Engineer: The site on ribonuclease VapC from Microcella is largely helical, with greasy side chains lying among charged ones. How does a nanobody cover the former without burying the latter unpaired?

The target: MIVVDASVLVALVSGSAEEVGRAAAALEEEPHWVVPEHTMIECVSAMRSMTLRGAMRTGRLADDVQQLVDLHLDVWPTEPLLGRVIALMQNVSAFDAAYLALAEELSAPFVTLDRRLASVPGIRCTVRVPGADDLSPSPRR

The starting nanobody: QVQLVESGGGLVQAGGSLRLSCAASGFTVSKYDMYWYRQAPGKEREWVAAIYNYGGDIEYADSVKGRFTISRDNAKNTVYLQMNSLKPEDTAVYYCYVLVSRFYWGQGTQVTVSA

The predicted pose of the binder on its target:
Amino acid sequence: MIVVDASVLVALVSGSAEEVGRAAAALEEEPHWVVPEHTMIECVSAMRSMTLRGAMRTGRLADDVQQLVDLHLDVWPTEPLLGRVIALMQNVSAFDAAYLALAEELSAPFVTLDRRLASVPGIRCTVRVPGADDLSPSPRR
Amino acid sequence: QVQLVESGGGLVQAGGSLRLSCAASGFTVSKYDMYWYRQAPGKEREWVAAIYNYGGDIEYADSVKGRFTISRDNAKNTVYLQMNSLKPEDTAVYYCYVLVSRFYWGQGTQVTVSA
């Protein structure tokens, strides 16, 4: 299993063809994609922001949201993770801390486009950043 | 049961043409974005062309614009890549790709362009 950041899912579903290819390469080894419970709304918020700034093709938002639903992500509750989230929040947002805490709980790698998450002090999971020189979507809200 | 099968690769001289096919099963090609990628030996997989479900829009990598044409035949549930004015740097294994509930790659078809 692999914990997947919203930025990777948004790149896969709504990204440019180059971003799609890099996101797919990051996930092709493991088909069991796990996320904290806030991830779907985080993705939708990022897709909306892409539309507003002209980075998403006109008229795709509803179809892309449906594609996201059709991924059938393995969604995990965040409440059991809150103690660890609070401990990590010194160095990252609560949203990012939820991904890291989940990856630690599951002893699973965490995939993200944010290189800074690989160097967060005190993390207990492997963080993967796809060959990221040209990856640009940041779905964080 | 989603499956992609590429065909049409081969050996061709520079300046020649090939047409690749991606026969799809387990989904309807017109409902999904479909992509061609390629991978040369020792290099990362790179994007070549895309045909999008919405509006039927088409995009190409800069290195192939004007030489390659992506198309689809909905009756045959097949995506094509027409490759004209081939160059030695086009030598690679060519893959088609789709995201349904998960992503799927074909097995690839080899294209070799001799000088």
């Amino acid at each position: 299993m692999i914990v997947v950041d919203a930025s990777v899912l948004v790149a896969l579903v709504s990204g440019s063809a180059e971003e799609v290819g890099r996101a797919a390469a990051a996930l092709e080894e493991e088909p069991h994609w796990v996320v904290p419970e806030h991830t779907m709304i985080e993705c939708v918020s990022a897709m909306r922001s892409m539309t507003l700034r002209g980075a998403m093709r006109t008229g795709r938002l509803a179809d892309d949201v449906q594609q996201l639903v059709d991924l059938h992500l393995d969604v995990w509750p965040t409440e059991p993770l809150l103690g660890r989230v609070i401990a990590l929040m010194q160095n990252v947002s609560a949203f990012d801390a939820a991904y890291l805490a989940l990856a630690e709980e599951l002893s699973a790698p965490f995939v993200t486009l944010d290189r800074r998450l690989a160097s967060v002090p005190g993390i207990r999971c492997t963080v993967r950043v796809p060959g990221a020189d040209d990856l640009s979507p940041s779905p964080r809200r | 049961q989603v499956q992609l099968v590429e065909s049409g690769g081969g050996l061709v001289q520079a300046g020649g043409s090939l047409r690749l096919s991606c026969a799809a099963s387990g989904f309807t090609v017109s409902k999904y974005d479909m992509y061609w990628y390629r991978q040369a030996p020792g290099k990362e997989r790179e994007w070549v062309a895309a045909i999008y479900n919405y509006g039927g829009d088409i995009e190409y990598a800069d290195s192939v614009k004007g030489r390659f044409t992506i198309s689809r035949d909905n009756a045959k549930n097949t995506v094509y890549l027409q490759m004209n004015s081939l160059k030695p740097e086009d030598t690679a294994v060519y893959y088609c790709y789709v995201l349904v509930s998960r992503f799927y790659w074909g097995q690839g078809t080899q294209v070799t362009v001799s000088a």

Analyst: That depends on which side chain meets which patch. Every structure and outcome here is a model prediction, not a measurement. Numbering runs sequentially along each chain, without an antibody scheme, and mutations are always in the binder.

Engineer: What do L99I and R102L, in CDR3, do to the strength of the complex?

Analyst: They are predicted to weaken it greatly. In the parent sequence, Leu99 rests against target Leu12, Gln67 and Leu71, while Arg102 lies on target Trp33 and hydrogen-bonds to the backbone of Pro31 and Leu71. Leucine cannot replace those side-chain bonds, but the variant cannot be placed reliably, so the cause stays open.

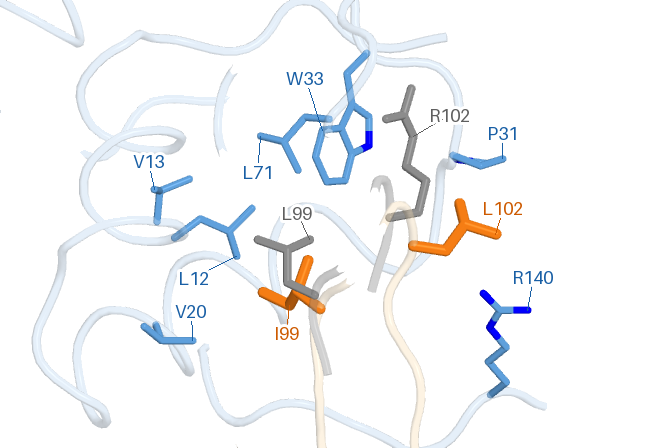
L99I and R102L near target Leu12, Pro31, Trp33 and Leu71, with old side chains gray, new ones orange and target residues blue. Each close-up shows one of several predicted models, with close polar atoms joined by dashes; a bond that most other predictions lack is treated as absent in the text.

Engineer: Do Y32R in CDR1 and Y97R in CDR3 leave affinity intact?

Analyst: Yes, predicted affinity is about the same. Arg32 gains a salt bridge to target Asp70, while Arg97 only grazes target Val20 and Ala24, which tyrosine covered. Hydrogen bonds also shift elsewhere. Gains and losses may cancel, and the parent sequence stays.

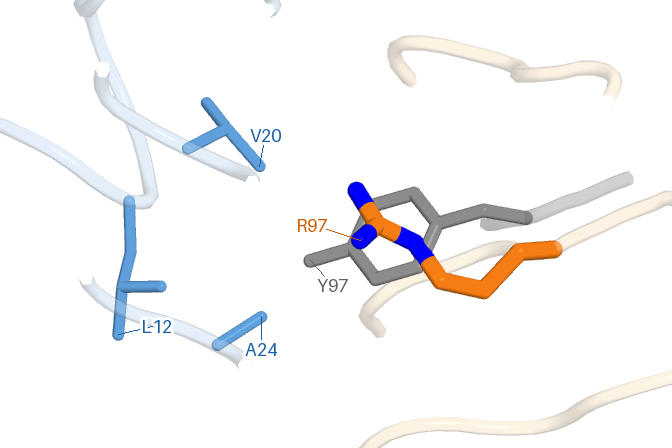
Y97R beside target Leu12, Val20 and Ala24.

Engineer: After D57P in CDR2, does the binder bind more or less avidly?

Analyst: Less avidly, the prediction says. Binder Asp57 forms a salt bridge with target Arg57, which proline hardly reaches. Losing that charge pair probably matters, and proline may also strain the loop.

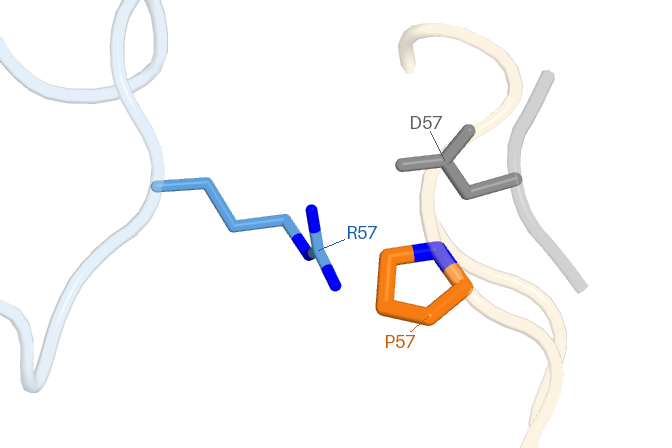
D57P beside target Arg57.

Engineer: Predict the effect of Y54F in CDR2, with R102E, on complex formation.

Analyst: It is predicted to be strongly disfavoured. Tyr54 lies against target Gly59 and Arg60, whereas phenylalanine just brushes target Arg57. Glu102 holds no lasting contact, and a carboxylate cannot donate hydrogen bonds to backbone carbonyls. Either mutation could be responsible.

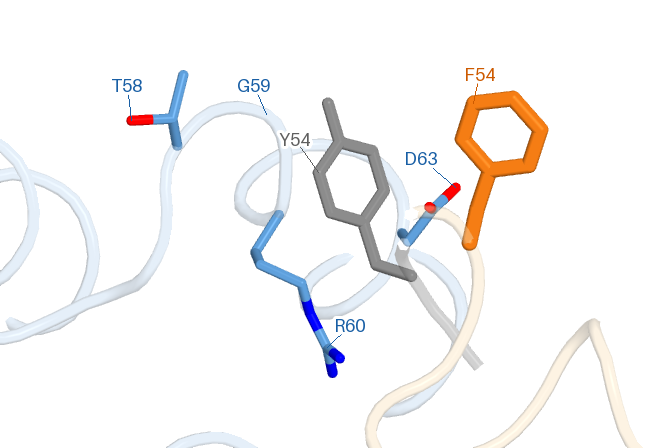
Y54F near target Thr58, Gly59, Arg60 and Asp63.

Engineer: A colleague thinks the Y97L variant binds more poorly than the parent sequence. Is that true?

Analyst: Yes, the prediction agrees. Leucine loses the ring's hold on target Val20 and Ala24, and binder Leu99 lets go of target Gln67. Hydrophobicity alone seems insufficient here, perhaps because leucine lacks the reach.

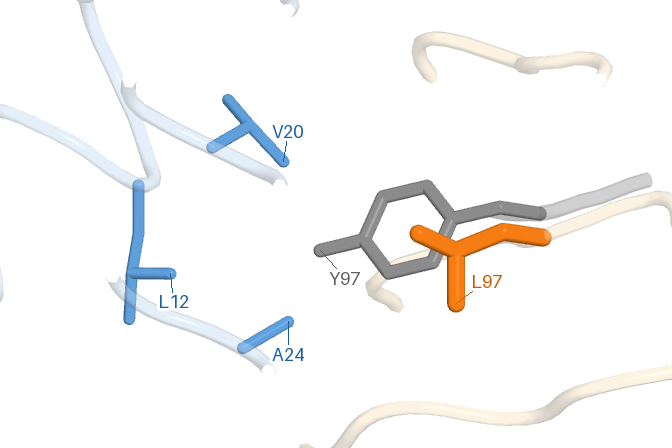
Y97L beside target Leu12, Val20 and Ala24.

Engineer: How do Y52F in CDR2 and L99R affect the strength of the complex?

Analyst: Predicted binding is much weaker, with no dependable binding geometry. Tyr52, which leans on target Arg57, loses only its hydroxyl. Position 99 gains a charge where it faced target Leu12 and Leu71, the likelier culprit, though the pair cannot be separated.

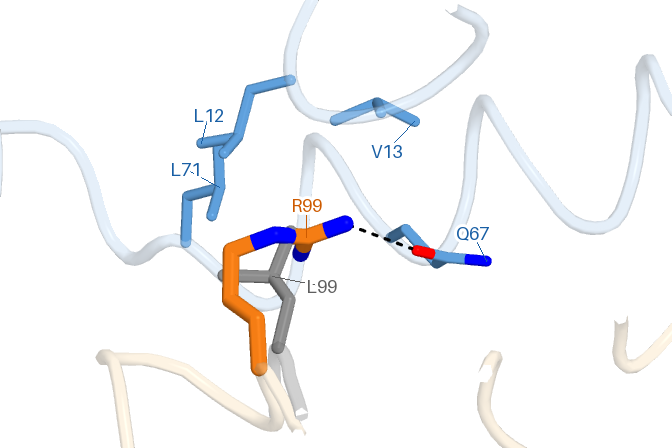
L99R near target Leu12, Val13, Gln67 and Leu71.

Engineer: Does affinity survive Y35V in CDR1 with Y52E?

Analyst: No, predicted affinity drops sharply. The rings that cover target Ala17 and Val20, and target Arg57, both go. Glutamate could in principle pair with that arginine, but no trustworthy complex emerges.

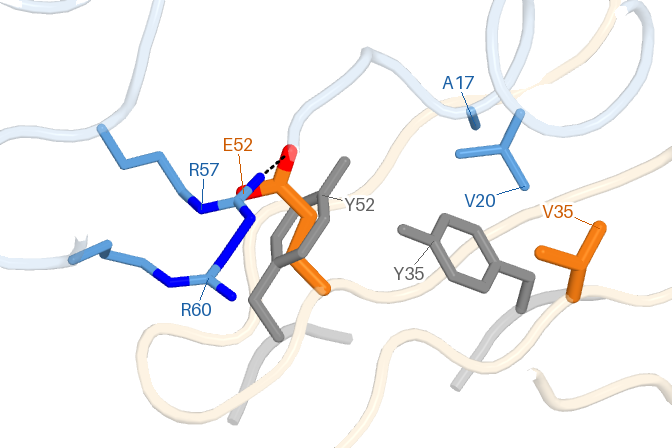
Y52E and Y35V near target Ala17, Val20, Arg57 and Arg60.

Engineer: With D33N in CDR1 and F103K in CDR3, is binding more or less avid?

Analyst: Less avid, as modelled. Neutral Asn33 gives up the salt bridge to target Arg60. Phe103 covers target Ala24, Leu27, Glu28 and Trp33; lysine keeps Ala24 and Trp33 and adds hydrogen bonds to the target backbone, apparently too little compensation.

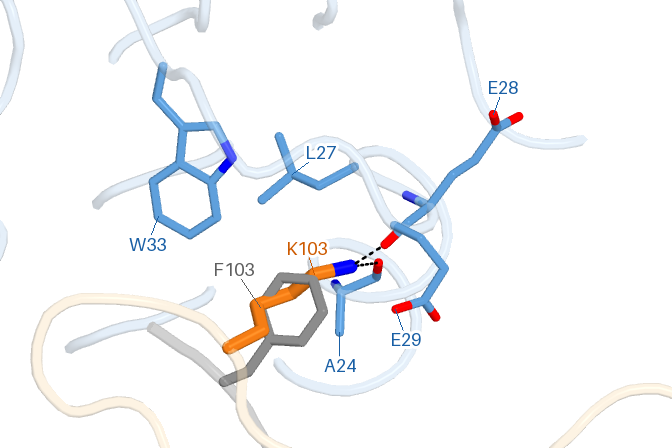
F103K among target Ala24, Leu27, Glu28 and Trp33.

Engineer: What is the outlook for complex formation with Y35F and Y97T?

Analyst: It is predicted to be heavily disfavoured, with no convincing arrangement. Both tyrosines touch target Val20. One loses its hydroxyl and the other its ring, which plausibly undermines that shared patch. None of the mutations so far is kept.

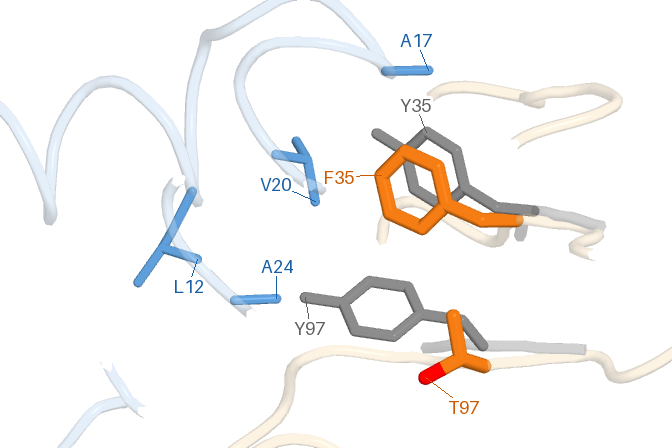
Y35F and Y97T near target Leu12, Ala17, Val20 and Ala24.

Engineer: My colleague expects E59L, in CDR2, to bind more poorly. Does it?

Analyst: No, it is predicted to bind more strongly, and it becomes the parent sequence. Glu59's salt bridge to target Arg57 disappears, leucine finds no stable partner, and binder Tyr52 leaves that arginine too. The contacts do not explain the gain.

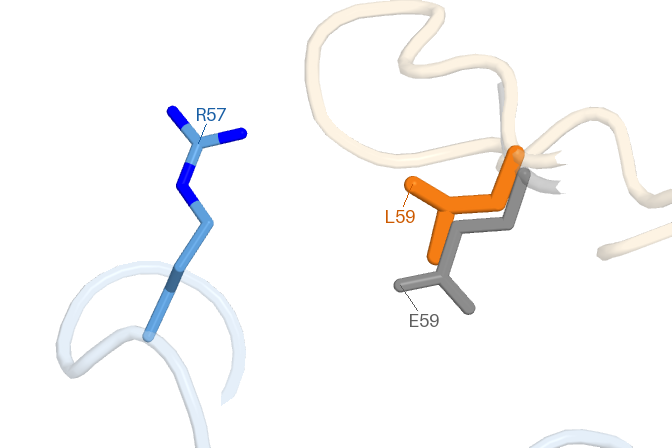
E59L beside target Arg57.

Engineer: What do S101N and F103V, in CDR3, do to the complex?

Analyst: They strengthen it in the prediction, and both carry forward. Asn101, like serine, only skims target Asp70 and Leu71. Valine retains phenylalanine's contacts with target Leu12, Ala24 and Trp33, dropping Leu27 and Glu28, while binder Trp105 settles onto Ala24. A smaller side chain may make room, but neither mutation is isolated.

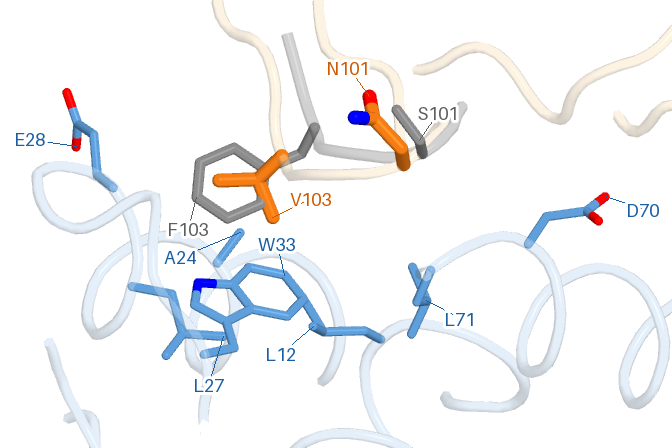
F103V and S101N near target Leu12, Ala24, Trp33, Asp70 and Leu71.

Engineer: Do L59E and R102N leave affinity intact?

Analyst: Predicted affinity actually increases, making this the parent sequence. The restored Glu59 scarcely meets target Arg57. Asn102 keeps arginine's hydrogen bond to the target Pro31 backbone and its contact with Trp33, losing the bond to Leu71, while binder Val103 reaches target Leu27. Since removing Glu59 helped earlier, asparagine is the likelier contributor, although the background differs.

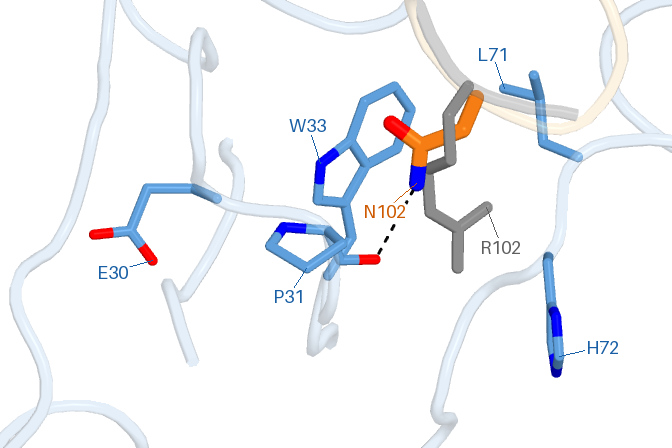
R102N near target Pro31, Trp33, Leu71 and His72.

Engineer: After Y54S and L99W, is binding more or less avid?

Analyst: Much less avid, by prediction. Serine abandons Tyr54's contact with target Arg60. Tryptophan keeps target Leu12 and Leu71 but trades Val13 and Gln67 for Trp33, and binder Val100 loses its backbone bond to Gln67. The bulky ring may displace the loop, though the lost tyrosine could matter as much.

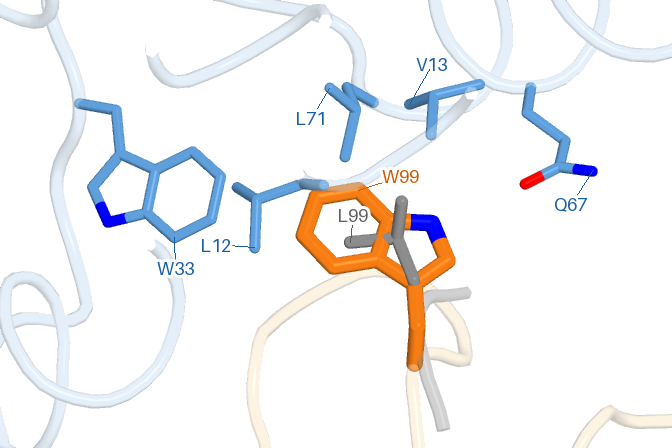
L99W among target Leu12, Val13, Trp33, Gln67 and Leu71.

Engineer: Predict how D33W with N101L affects complex formation.

Analyst: It is predicted to be disfavoured. Leu101 preserves the main-chain hydrogen bond that Asn101 now makes with target His72, and adds packing there. Tryptophan forfeits the salt bridge to target Arg60, and binder Tyr52 and Tyr54 slip off their arginines, so position 33 looks the likelier cause.

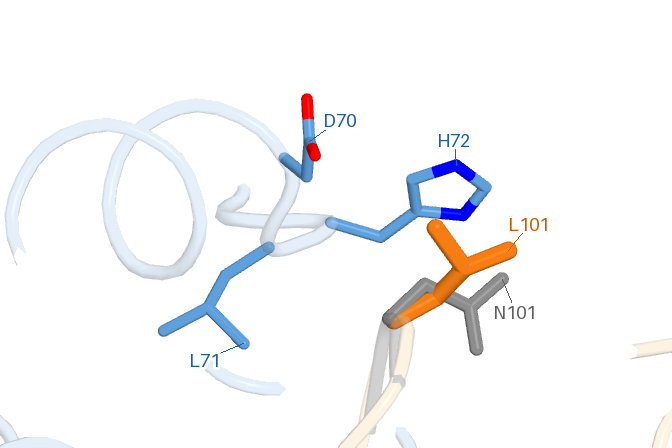
N101L beside target Asp70, Leu71 and His72.

Engineer: Is my colleague right that Y35L with L99F binds more poorly?

Analyst: Yes, far more poorly in the model. Leu35 keeps target Ala17 but loses Val20. Phe99 keeps leucine's partners and adds target Trp33, yet binder Asn102 loses its bond to target Pro31. Extra contact at one position need not mean a better fit overall.

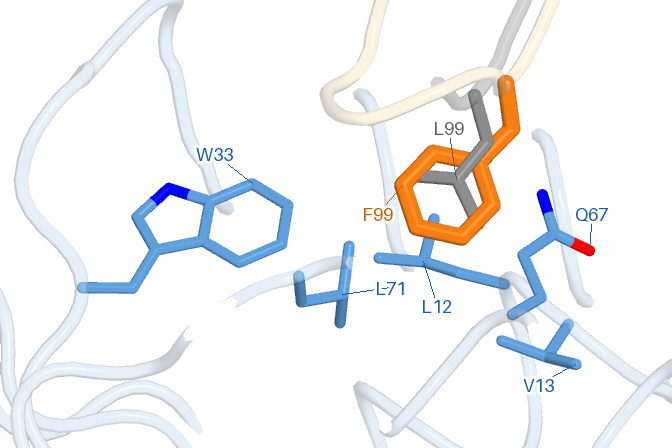
L99F among target Leu12, Val13, Trp33, Gln67 and Leu71.

Engineer: What does N53Y, in CDR2, do to the strength of the complex?

Analyst: Nothing notable is predicted, so it is not kept. Asn53 hydrogen-bonds to target Arg60; tyrosine instead lies against Arg60 and Asp63 and bonds to Asp64, seemingly an even exchange.

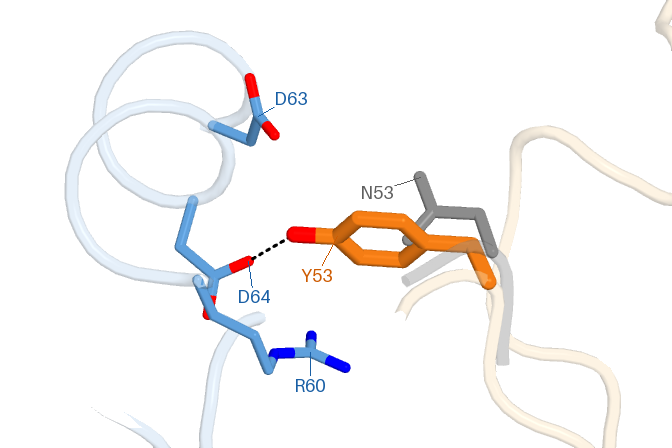
N53Y beside target Arg60, Asp63 and Asp64.

Engineer: Which design is best overall?

Analyst: The one carrying S101N, R102N and F103V, with Glu59 restored. It is predicted to bind far better than the start, with a confidently modelled interface.

Its sequence: QVQLVESGGGLVQAGGSLRLSCAASGFTVSKYDMYWYRQAPGKEREWVAAIYNYGGDIEYADSVKGRFTISRDNAKNTVYLQMNSLKPEDTAVYYCYVLVNNVYWGQGTQVTVSA

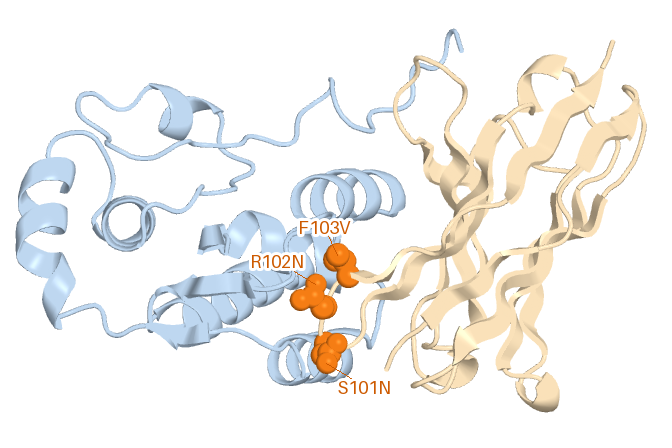
The final complex, with the target pale blue, the binder pale orange and side chains that differ from the start as orange spheres.

Engineer: What does this target want from a binder?

Analyst: The predictions favor tyrosines at binder positions 35 and 97 over the target's Ala17, Val20 and Ala24, and leucine at 99 against its Leu12, Val13 and Leu71. Near target Trp33, they favor a compact polar residue at 102, bonding to the Pro31 backbone, and a small hydrophobic one at 103. Target Arg57 and Arg60 suit binder Asp33, Asp57, Tyr52 and Tyr54, while position 53 accepts asparagine or tyrosine and a salt bridge from 59 appears dispensable. Framework Tyr37, Arg45, Trp47 and Trp105 complete the interface, though they go untested.

The predictions argue against removing those aspartates, shrinking the tyrosines, or putting charge, extra bulk or beta-branching at 99. Most of that evidence comes from paired mutations; only the losses with D57P and Y97L are isolated.